# Side-chain edits in a minibinder against Prunus PYR1

The binding site on the Prunus abscisic acid receptor PYR1 posed a problem of mixed chemistry. Nonpolar side chains from a helix, strands and several loops lay among charged and polar groups, so a binder had to cover greasy surface without stranding those groups away from water.

Target sequence: MEKGEGSAAEQDAEETTQHHLRIPAGLTQDEFDDLKRIVAEFHKYPVGPGKCSSLLAQRVYAPPDKVWSVVRRFDKPQTYKHFIRSCTVKEGFKMTVGCTRDVNVISGLPAATSTERLDFLDDDRHVTGFSITGGEHRLKNYRSVTTVHGFERDGRIWTVVLESYVVDVPEGNSEEDTRLFADTVVKLNLQKLASVTEGLAGDGDAKPQVM

Starting 68-residue minibinder: MTKKEAVVKALLLIIELMEVEEELEAAEGSGSEEEIEKLKKRIKELKKEINEILDKYGFHKLLDLLFG

The predicted pose of the binder on its target:
């Protein structure tokens, strides 16, 4: 009872996400078994009333270094995410922890902006995270972590991308609605990431956008 | 339509709206007036449909705030 012996350990489990205990959709049990320690290390958030969090997964049929080369570009989120009209960074930008990006989002409604800060970038472990720190929006205290993991079996390689977030439930919305929206946005963006990176692995040709 | 289906539909319509807006931008440089007008009409229709879904399900502020 080394970790769960005291009441503090039980309070930590009750006051933090349990993403390492529930397999996300789309993974095999074997994949999740290999990843749950990583989930406990990087995809854990303090939670409580009025907060919403999820862990999503995407399998990508491309080498993990190719996937990481796209995910790591904090200054180029539009290459692998939907809904971004433009992303700008300040003159003299260096991609280091604490740097920011300004994102213009297209919503079909009044334009929205988001200012976001890079919280982590670990190229050796393929870990990155960001926080939304400002902008014209109702997202409060949004934080996200993305990790990229390679697998090999029978001479074939593939990648699993994990993305988690925590956010305040906006006033006037339920936790269930907030989760539904956030999960759907993350899922669609992970699908685009898979499409883009699978095209890069297939000779560097990007598939044409449907136009 | 279920709430989940409505959210997915709204988000897919927004993706289409962005694609059509890019087509319009390109067409304004070289396209026919007929093509430009068709694209503008489609944009108006998409915005209306998106707004109807967001208003019906109370999602419009969440959608605007979840991108980033």
């Amino acid at each position: 009872m080394e970790k769960g012996e005291g009441s503090a350990a039980e309070q930590d489990a009750e006051e933090t996400t349990q993403h390492h205990l529930r397999i996300p959709a789309g993974l095999t049990q074997d994949e999740f078994d290999d990843l749950k320690r990583i989930v406990a290390e990087f995809h854990k958030y303090p939670v409580g009333p009025g907060k919403c969090s999820s862990l999503l997964a995407q399998r990508v049929y491309a080498p993990p270094d190719k996937v990481w080369s796209v995910v790591r570009r904090f200054d180029k989120p539009q290459t692998y995410k939907h809904f971004i009209r433009s992303c700008t960074v300040k003159e003299g930008f260096k991609m280091t922890v604490g740097c920011t990006r300004d994102v213009n989002v297209i919503s079909g409604l009044p334009a929205a902006t988001s200012t976001e800060r890079l919280d982590f970038l670990d190229d050796d472990r393929h870990v990155t995270g960001f926080s939304i720190t400002g902008g014209e929006h109702r997202l409060k205290n949004y934080r996200s972590v993305t990790t990229v993991h390679g697998f090999e079996r029978d001479g074939r390689i593939w990648t699993v991308v994990l993305e988690s977030y925590v956010v305040d439930v906006p006033e006037g919305n339920s936790e269930e609605d907030t989760r539904l929206f956030a999960d759907t946005v993350v899922k669609l963006n992970l699908q685009k990431l898979a499409s883009v990176t699978e095209g890069l692995a297939g000779d560097g040709d990007a598939k044409p956008q449907v136009m | 339509m279920t709430k989940k289906e409505a959210v997915v539909k709204a988000l897919l319509l927004i993706i289409e709206l962005m694609e059509v807006e890019e087509e319009l931008e390109a067409a304004e440089g070289s396209g026919s007036e007929e093509e430009i007008e068709k694209l503008k009409k489609r944009i108006k229709e998409l915005k209306k449909e998106i707004n109807e879904i967001l208003d019906k399900y109370g999602f419009h502020k969440l959608l605007d705030l979840l991108f980033g």

All structures were computed, and each outcome came from comparing predicted interfaces rather than from measurement. Every design was made from, and compared with, the best one so far, called the template. Edits always refer to binder residues.

## 1. Lys4Phe and Glu19Leu

With Lys4Phe and Glu19Leu, the complex was predicted to form far less readily. In the binder's first helix, Lys4 had rested against target Leu180, while Glu19 had no steady partner. The variant could not be placed confidently on the target, so contacts could not explain the loss. The starting design remained the template.

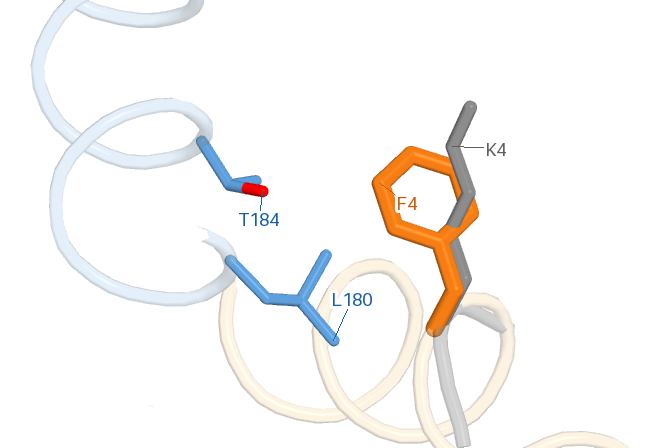
Lys4Phe overlaid on the earlier pose near target Leu180 and Thr184, with the old side chain gray, the new one orange and target residues blue. Dashes in these pictures mark polar contacts in a single prediction; the description keeps to bonds found in a majority of the models.

## 2. Val7Ser, Leu17Thr and Glu23Trp

The modeled complex suggested that Val7Ser, Leu17Thr and Glu23Trp loosened binding greatly. Binder Val7 had nestled against Leu180, Phe181 and Thr184 of the target helix. Serine only grazed that helix and missed the aromatic ring, and binder Lys3 lost its packing against target Leu180. The other edited positions made no steady contact, so a small polar group on a greasy patch was the likeliest cause, though it was not tested alone.

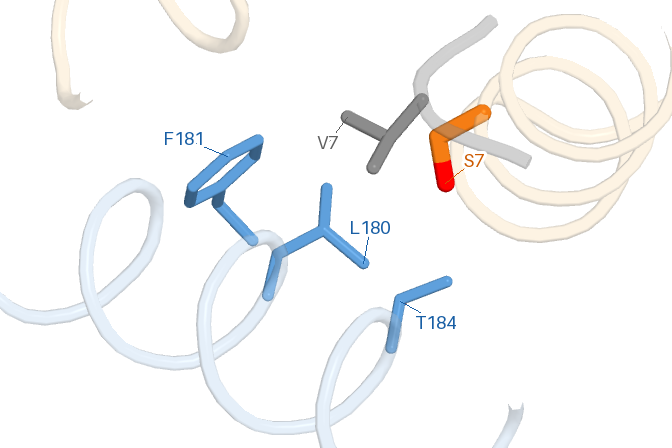
Val7Ser beside target Leu180, Phe181 and Thr184.

## 3. Leu63Met and Asp64Asn

Predicted affinity went up with Leu63Met and Asp64Asn. In the binder's third helix, methionine met target Phe181 as leucine had. Asparagine kept a faint contact with target His137 and also brushed target Arg138. These small differences did not explain the gain or assign it to either edit. Both were carried into the new template.

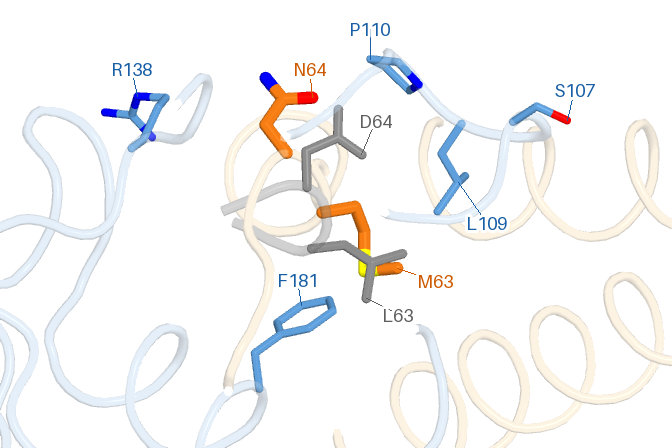
Asp64Asn and Leu63Met with target Leu109, Pro110, Arg138 and Phe181.

## 4. Val7Leu and Phe59Tyr

With Val7Leu and Phe59Tyr in place, the binder was expected to bind less well. Leucine retained target Leu180 and Phe181 but lost Thr184, while the ring at binder position 59 moved from target Phe181 to Asp177. Binder Leu62 also parted from target Asn173 and Asp177, and binder Ile14 from target Ile106. The added bulk may have disturbed a close fit along the target helix.

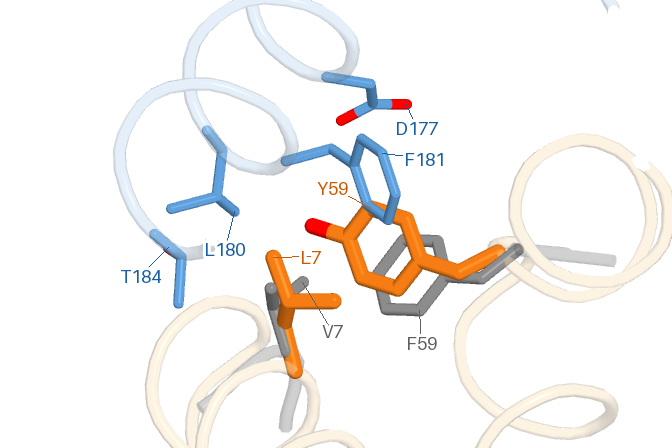
Val7Leu and Phe59Tyr with target Asp177, Leu180, Phe181 and Thr184.

## 5. Ile14Tyr and Ile15Arg

The Ile14Tyr and Ile15Arg variant was computed to associate far less readily than the template. Binder Ile14 had touched target Phe83, Ile106 and Leu109, and tyrosine gave up Ile106. Binder Ile15 had covered target His82 and Phe83, and arginine kept only His82. Binder Met18 also lost target Ile84. Compact hydrocarbon side chains probably suited these largely nonpolar loops better than longer ones with polar or charged tips.

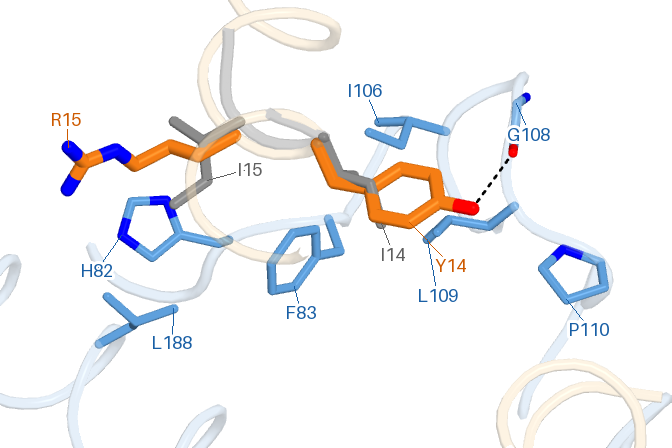
Ile14Tyr and Ile15Arg among target His82, Phe83, Ile106 and Leu109.

## 6. Ile14Asn and Phe67Asp

After Ile14Asn and Phe67Asp, the modeled complex formed much less readily. Of the isoleucine's partners, asparagine retained only target Phe83. Binder Phe67 had leaned on target Leu139, whereas aspartate found no steady contact. The binder shifted, separating its Met18 from target Ile84 and its Leu65 from target Leu139. Both new groups are costly to remove from water, which plausibly kept them off nonpolar surface.

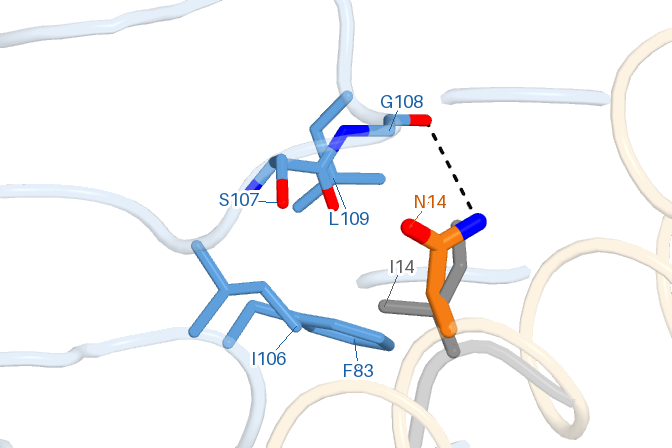
Ile14Asn near target Phe83, Ile106 and Leu109.

## 7. Ile15Tyr, Leu66Phe and Phe67Val

Modeling suggested that Ile15Tyr, Leu66Phe and Phe67Val weakened binding sharply. Binder Leu66 had only skimmed the target, but phenylalanine there reached target Leu139, Thr178, Phe181 and Ala182. Binder position 67 exchanged target Leu139 for Phe83 and Ile106. Meanwhile, binder position 15 lost target His82, and binder Met18 lost target Phe83 and Ile84. Losses along the first helix may have outweighed the new packing.

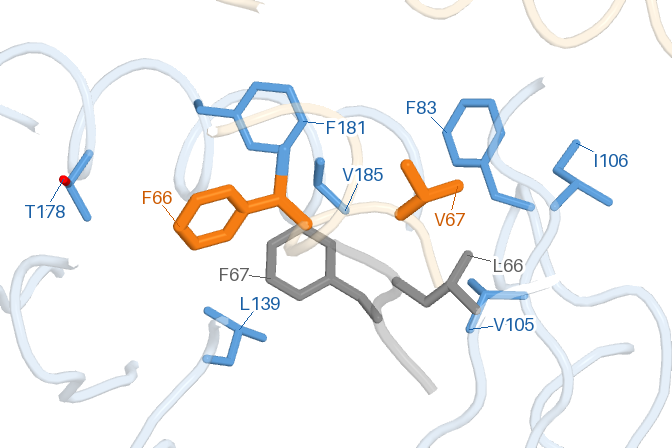
Leu66Phe and Phe67Val near target Phe83, Ile106, Leu139 and Phe181, with the old binder overlaid on the new pose.

## 8. Val8Ala, Leu17Met and Leu66Thr

Predicted affinity stayed about the same with Val8Ala, Leu17Met and Leu66Thr. Alanine, like valine, lightly touched target Thr184, and methionine gained a glancing contact with target Ile106. Threonine traded leucine's faint contacts with target Phe83, Val105 and Ala112 for one with Gly108. The pose shifted, and binder Leu65 left target Leu139. The edited positions seemed peripheral in this template, which was retained.

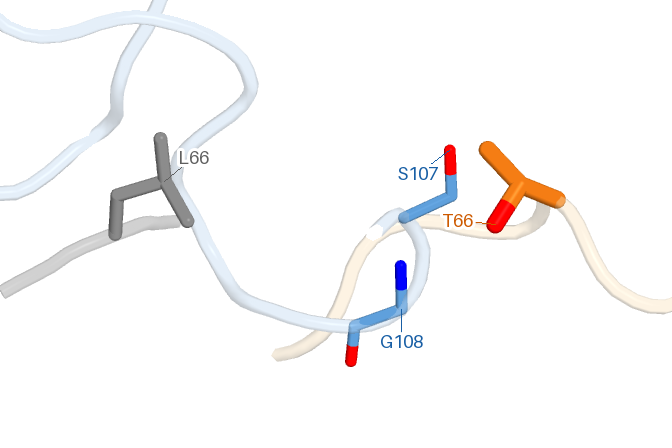
Leu66Thr near target Ser107 and Gly108, with the old binder overlaid on the new pose.

## 9. Lys47His, Met63Leu and Gly68Phe

Carrying Lys47His, Met63Leu and Gly68Phe, the binder was predicted to bind better. Its terminal residue kept a backbone hydrogen bond to target Lys81 and now had a side chain against target Tyr142, Tyr165, Val167, Ala182 and Val186. In the second helix, where lysine had grazed target Gly108, histidine hydrogen-bonded to that residue's backbone and packed against it and Leu109. Binder position 63 moved from target Phe181 to Pro110. Among other changes, the backbone of binder Gly58 gained a hydrogen bond to target Asn173.

Filling a hydrophobic pocket beyond glycine's reach was a plausible contributor, although no edit was isolated. This design became the template.

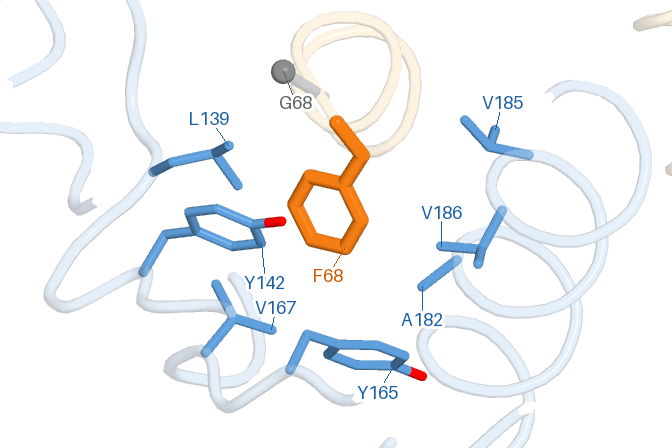
Gly68Phe among target Tyr142, Tyr165, Val167, Ala182 and Val186.

## 10. Val7Asn, Leu62Val and Asn64Tyr

The Val7Asn, Leu62Val and Asn64Tyr variant was expected to associate far less readily. Binder Asn7 hydrogen-bonded to target Thr184 but lacked valine's contact with Phe181. Binder Leu62 had spanned target Pro170, Asn173, Asp177, Thr178 and Phe181, of which the shorter valine reached only the last. Binder position 64 lost target His137 and Leu139, and the pose shifted. The new hydrogen bond apparently could not repay so much lost packing.

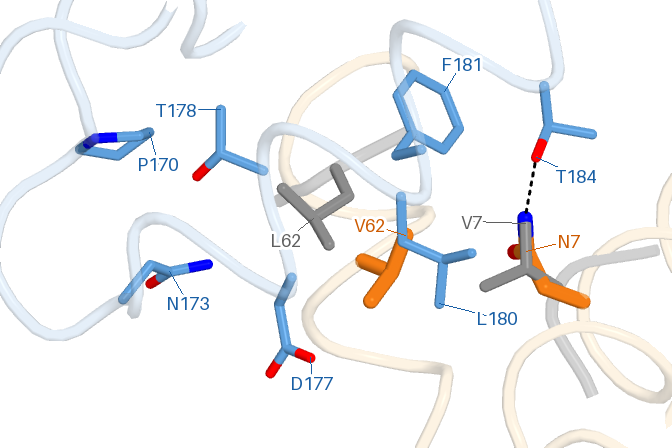
Leu62Val and Val7Asn with target Pro170, Asn173, Asp177, Phe181 and Thr184.

## 11. Lys4Gln, Met18Trp and Phe67Val

With Lys4Gln, Met18Trp and Phe67Val, the complex was computed to form about as readily. Glutamine preserved the contact with target Leu180. Tryptophan kept target Ile106 but exchanged His82 and Phe83 for Arg85. Valine held target Val105, Ser114 and His137 while giving up Val103, Ala112 and Thr113. Gains elsewhere, including binder Leu12 against target Leu188, may have balanced the losses. The edits were not kept.

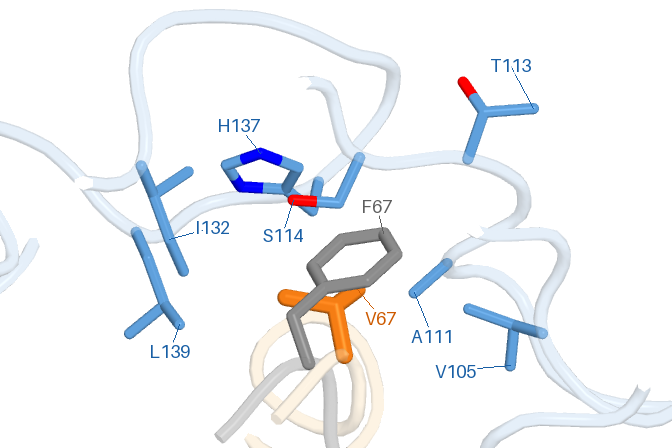
Phe67Val near target Val105, Thr113, Ser114 and His137.

## 12. Lys61Ala, Leu63Met and Phe68Met

The modeled complex indicated that Lys61Ala, Leu63Met and Phe68Met tightened binding. Binder Lys61 had touched target Pro170 and hydrogen-bonded to the backbone of Glu171, but lay near the positive charge of target Arg138. Alanine merely brushed target Asn173. Binder position 63 moved from target Pro110 to Leu109. Binder Met68 kept the backbone bond to target Lys81 and the packing against Tyr142, Tyr165 and Ala182, though not Val167 or Val186.

Because contacts were mostly lost, relief of charge repulsion was a reasonable inference, although the flexible methionines might also have fitted better. All three edits entered the template.

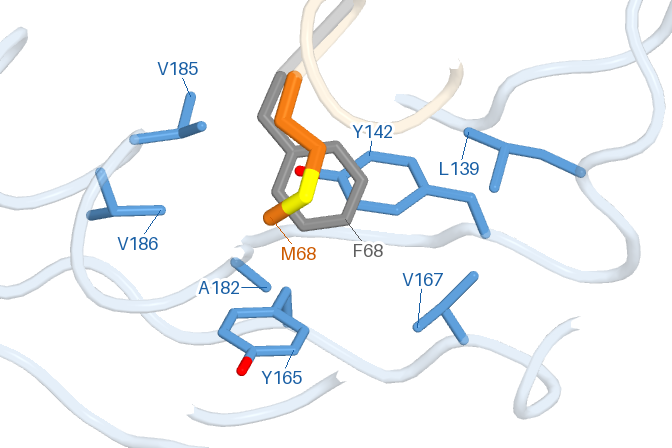
Phe68Met among target Tyr142, Tyr165, Ala182 and Val186.

## 13. His60Ser, Leu66His and Phe67Met

Predicted affinity went down with His60Ser, Leu66His and Phe67Met. Binder position 60 had no steady partner before or after. Binder His66 met target Phe83 and Val105 as leucine had, placing a polar ring on nonpolar groups. Binder Met67 lost target Val103 and Thr113 but gained Leu139. Burying histidine may have been costly, though its effect could not be separated from the others.

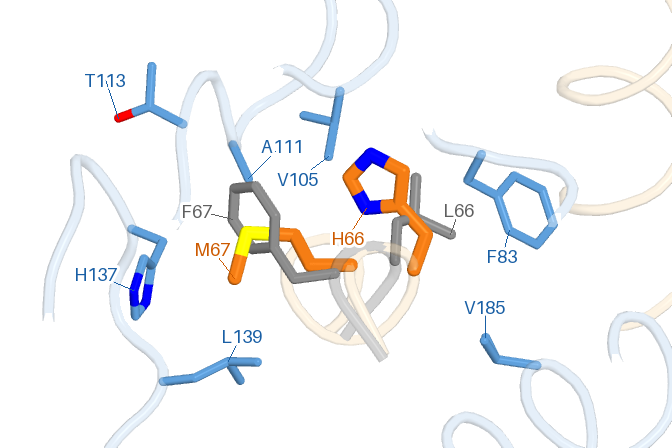
Phe67Met and Leu66His with target Phe83, Val105, His137 and Leu139.

## 14. Gly58Asn, Asn64Ser and Phe67His

With Gly58Asn, Asn64Ser and Phe67His in place, the binder was expected to bind about equally well. Asparagine added a hydrogen bond to the backbone of target Gly172. Serine bonded to the backbone of target Arg138 while leaving His137. Histidine bonded to target Ser114 and kept the old ring's partners except Val103. Binder Leu66 lost target Val105. The new bonds perhaps only offset lost packing and hydration, and the template stood.

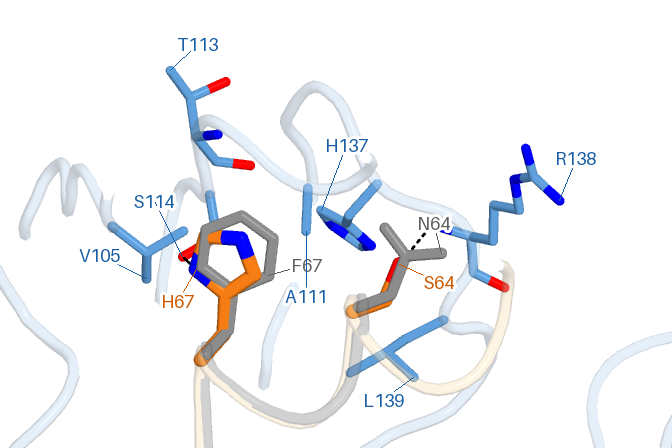
Phe67His and Asn64Ser with target Ser114, His137, Arg138 and Leu139.

## 15. Glu37Lys, Arg42Lys and Leu62Phe

The Glu37Lys, Arg42Lys and Leu62Phe variant was predicted to associate about as readily as the template. Neither second-helix position made steady contact before or after. Phenylalanine covered the same target residues as leucine (Pro170, Asn173, Asp177, Thr178 and Phe181), while binder Gly58 lost its hydrogen bond to target Asn173. The ring appeared to be tolerated without benefit, and the edits were not kept.

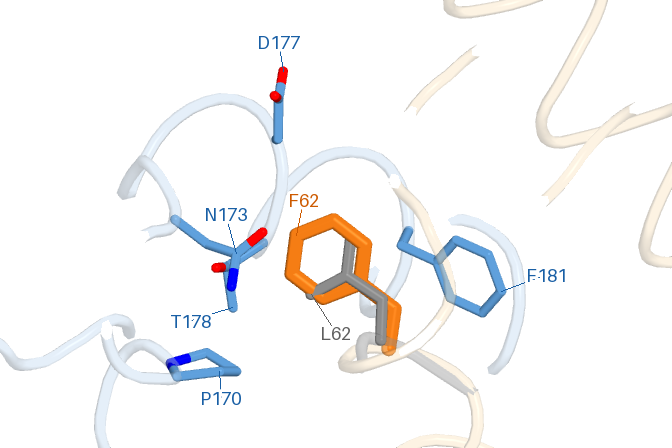
Leu62Phe beside target Pro170, Asn173, Asp177, Thr178 and Phe181.

## The best design and what the predictions favored

Design 12 was the best overall and was predicted to bind far better than the starting design. It differed from the start by Lys47His, Lys61Ala, Leu63Met, Asp64Asn and Gly68Met.

Final sequence: MTKKEAVVKALLLIIELMEVEEELEAAEGSGSEEEIEKLKKRIKELHKEINEILDKYGFHALMNLLFM

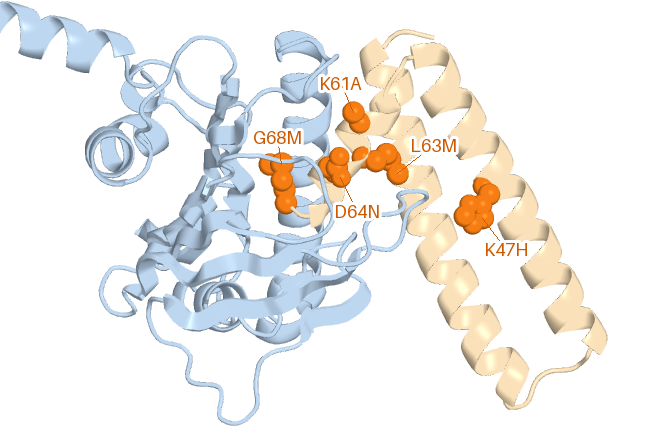
The whole final complex, with the target pale blue, the binder pale orange and side chains that differ from the start shown as orange spheres.

Along the binder's first helix, the predictions favored aliphatic side chains: Val7 against target Leu180, Phe181 and Thr184, and Ile14 and Ile15 around target Phe83. Binder Leu11 bridged these patches and binder Lys3 formed a salt bridge with target Asp177, although neither was varied.

Toward the binder's C terminus, they favored leucine or phenylalanine at position 62, and methionine or phenylalanine at position 68 to reach target Tyr142 and Tyr165. Binder Leu66 and Phe67 covered the surface around target Val105, with valine or histidine at position 67 tolerated in some combinations. The best design also had an uncharged residue at binder position 61, where lysine had approached target Arg138.

Since edits always came in groups, the cautions remained inferences. The predictions argued against polar or bulkier residues at binder positions 7, 14 and 15, a shorter side chain at 62, histidine at 66 and a negative charge at 67. Hydrogen bonds gained at the expense of nonpolar packing brought no predicted advantage.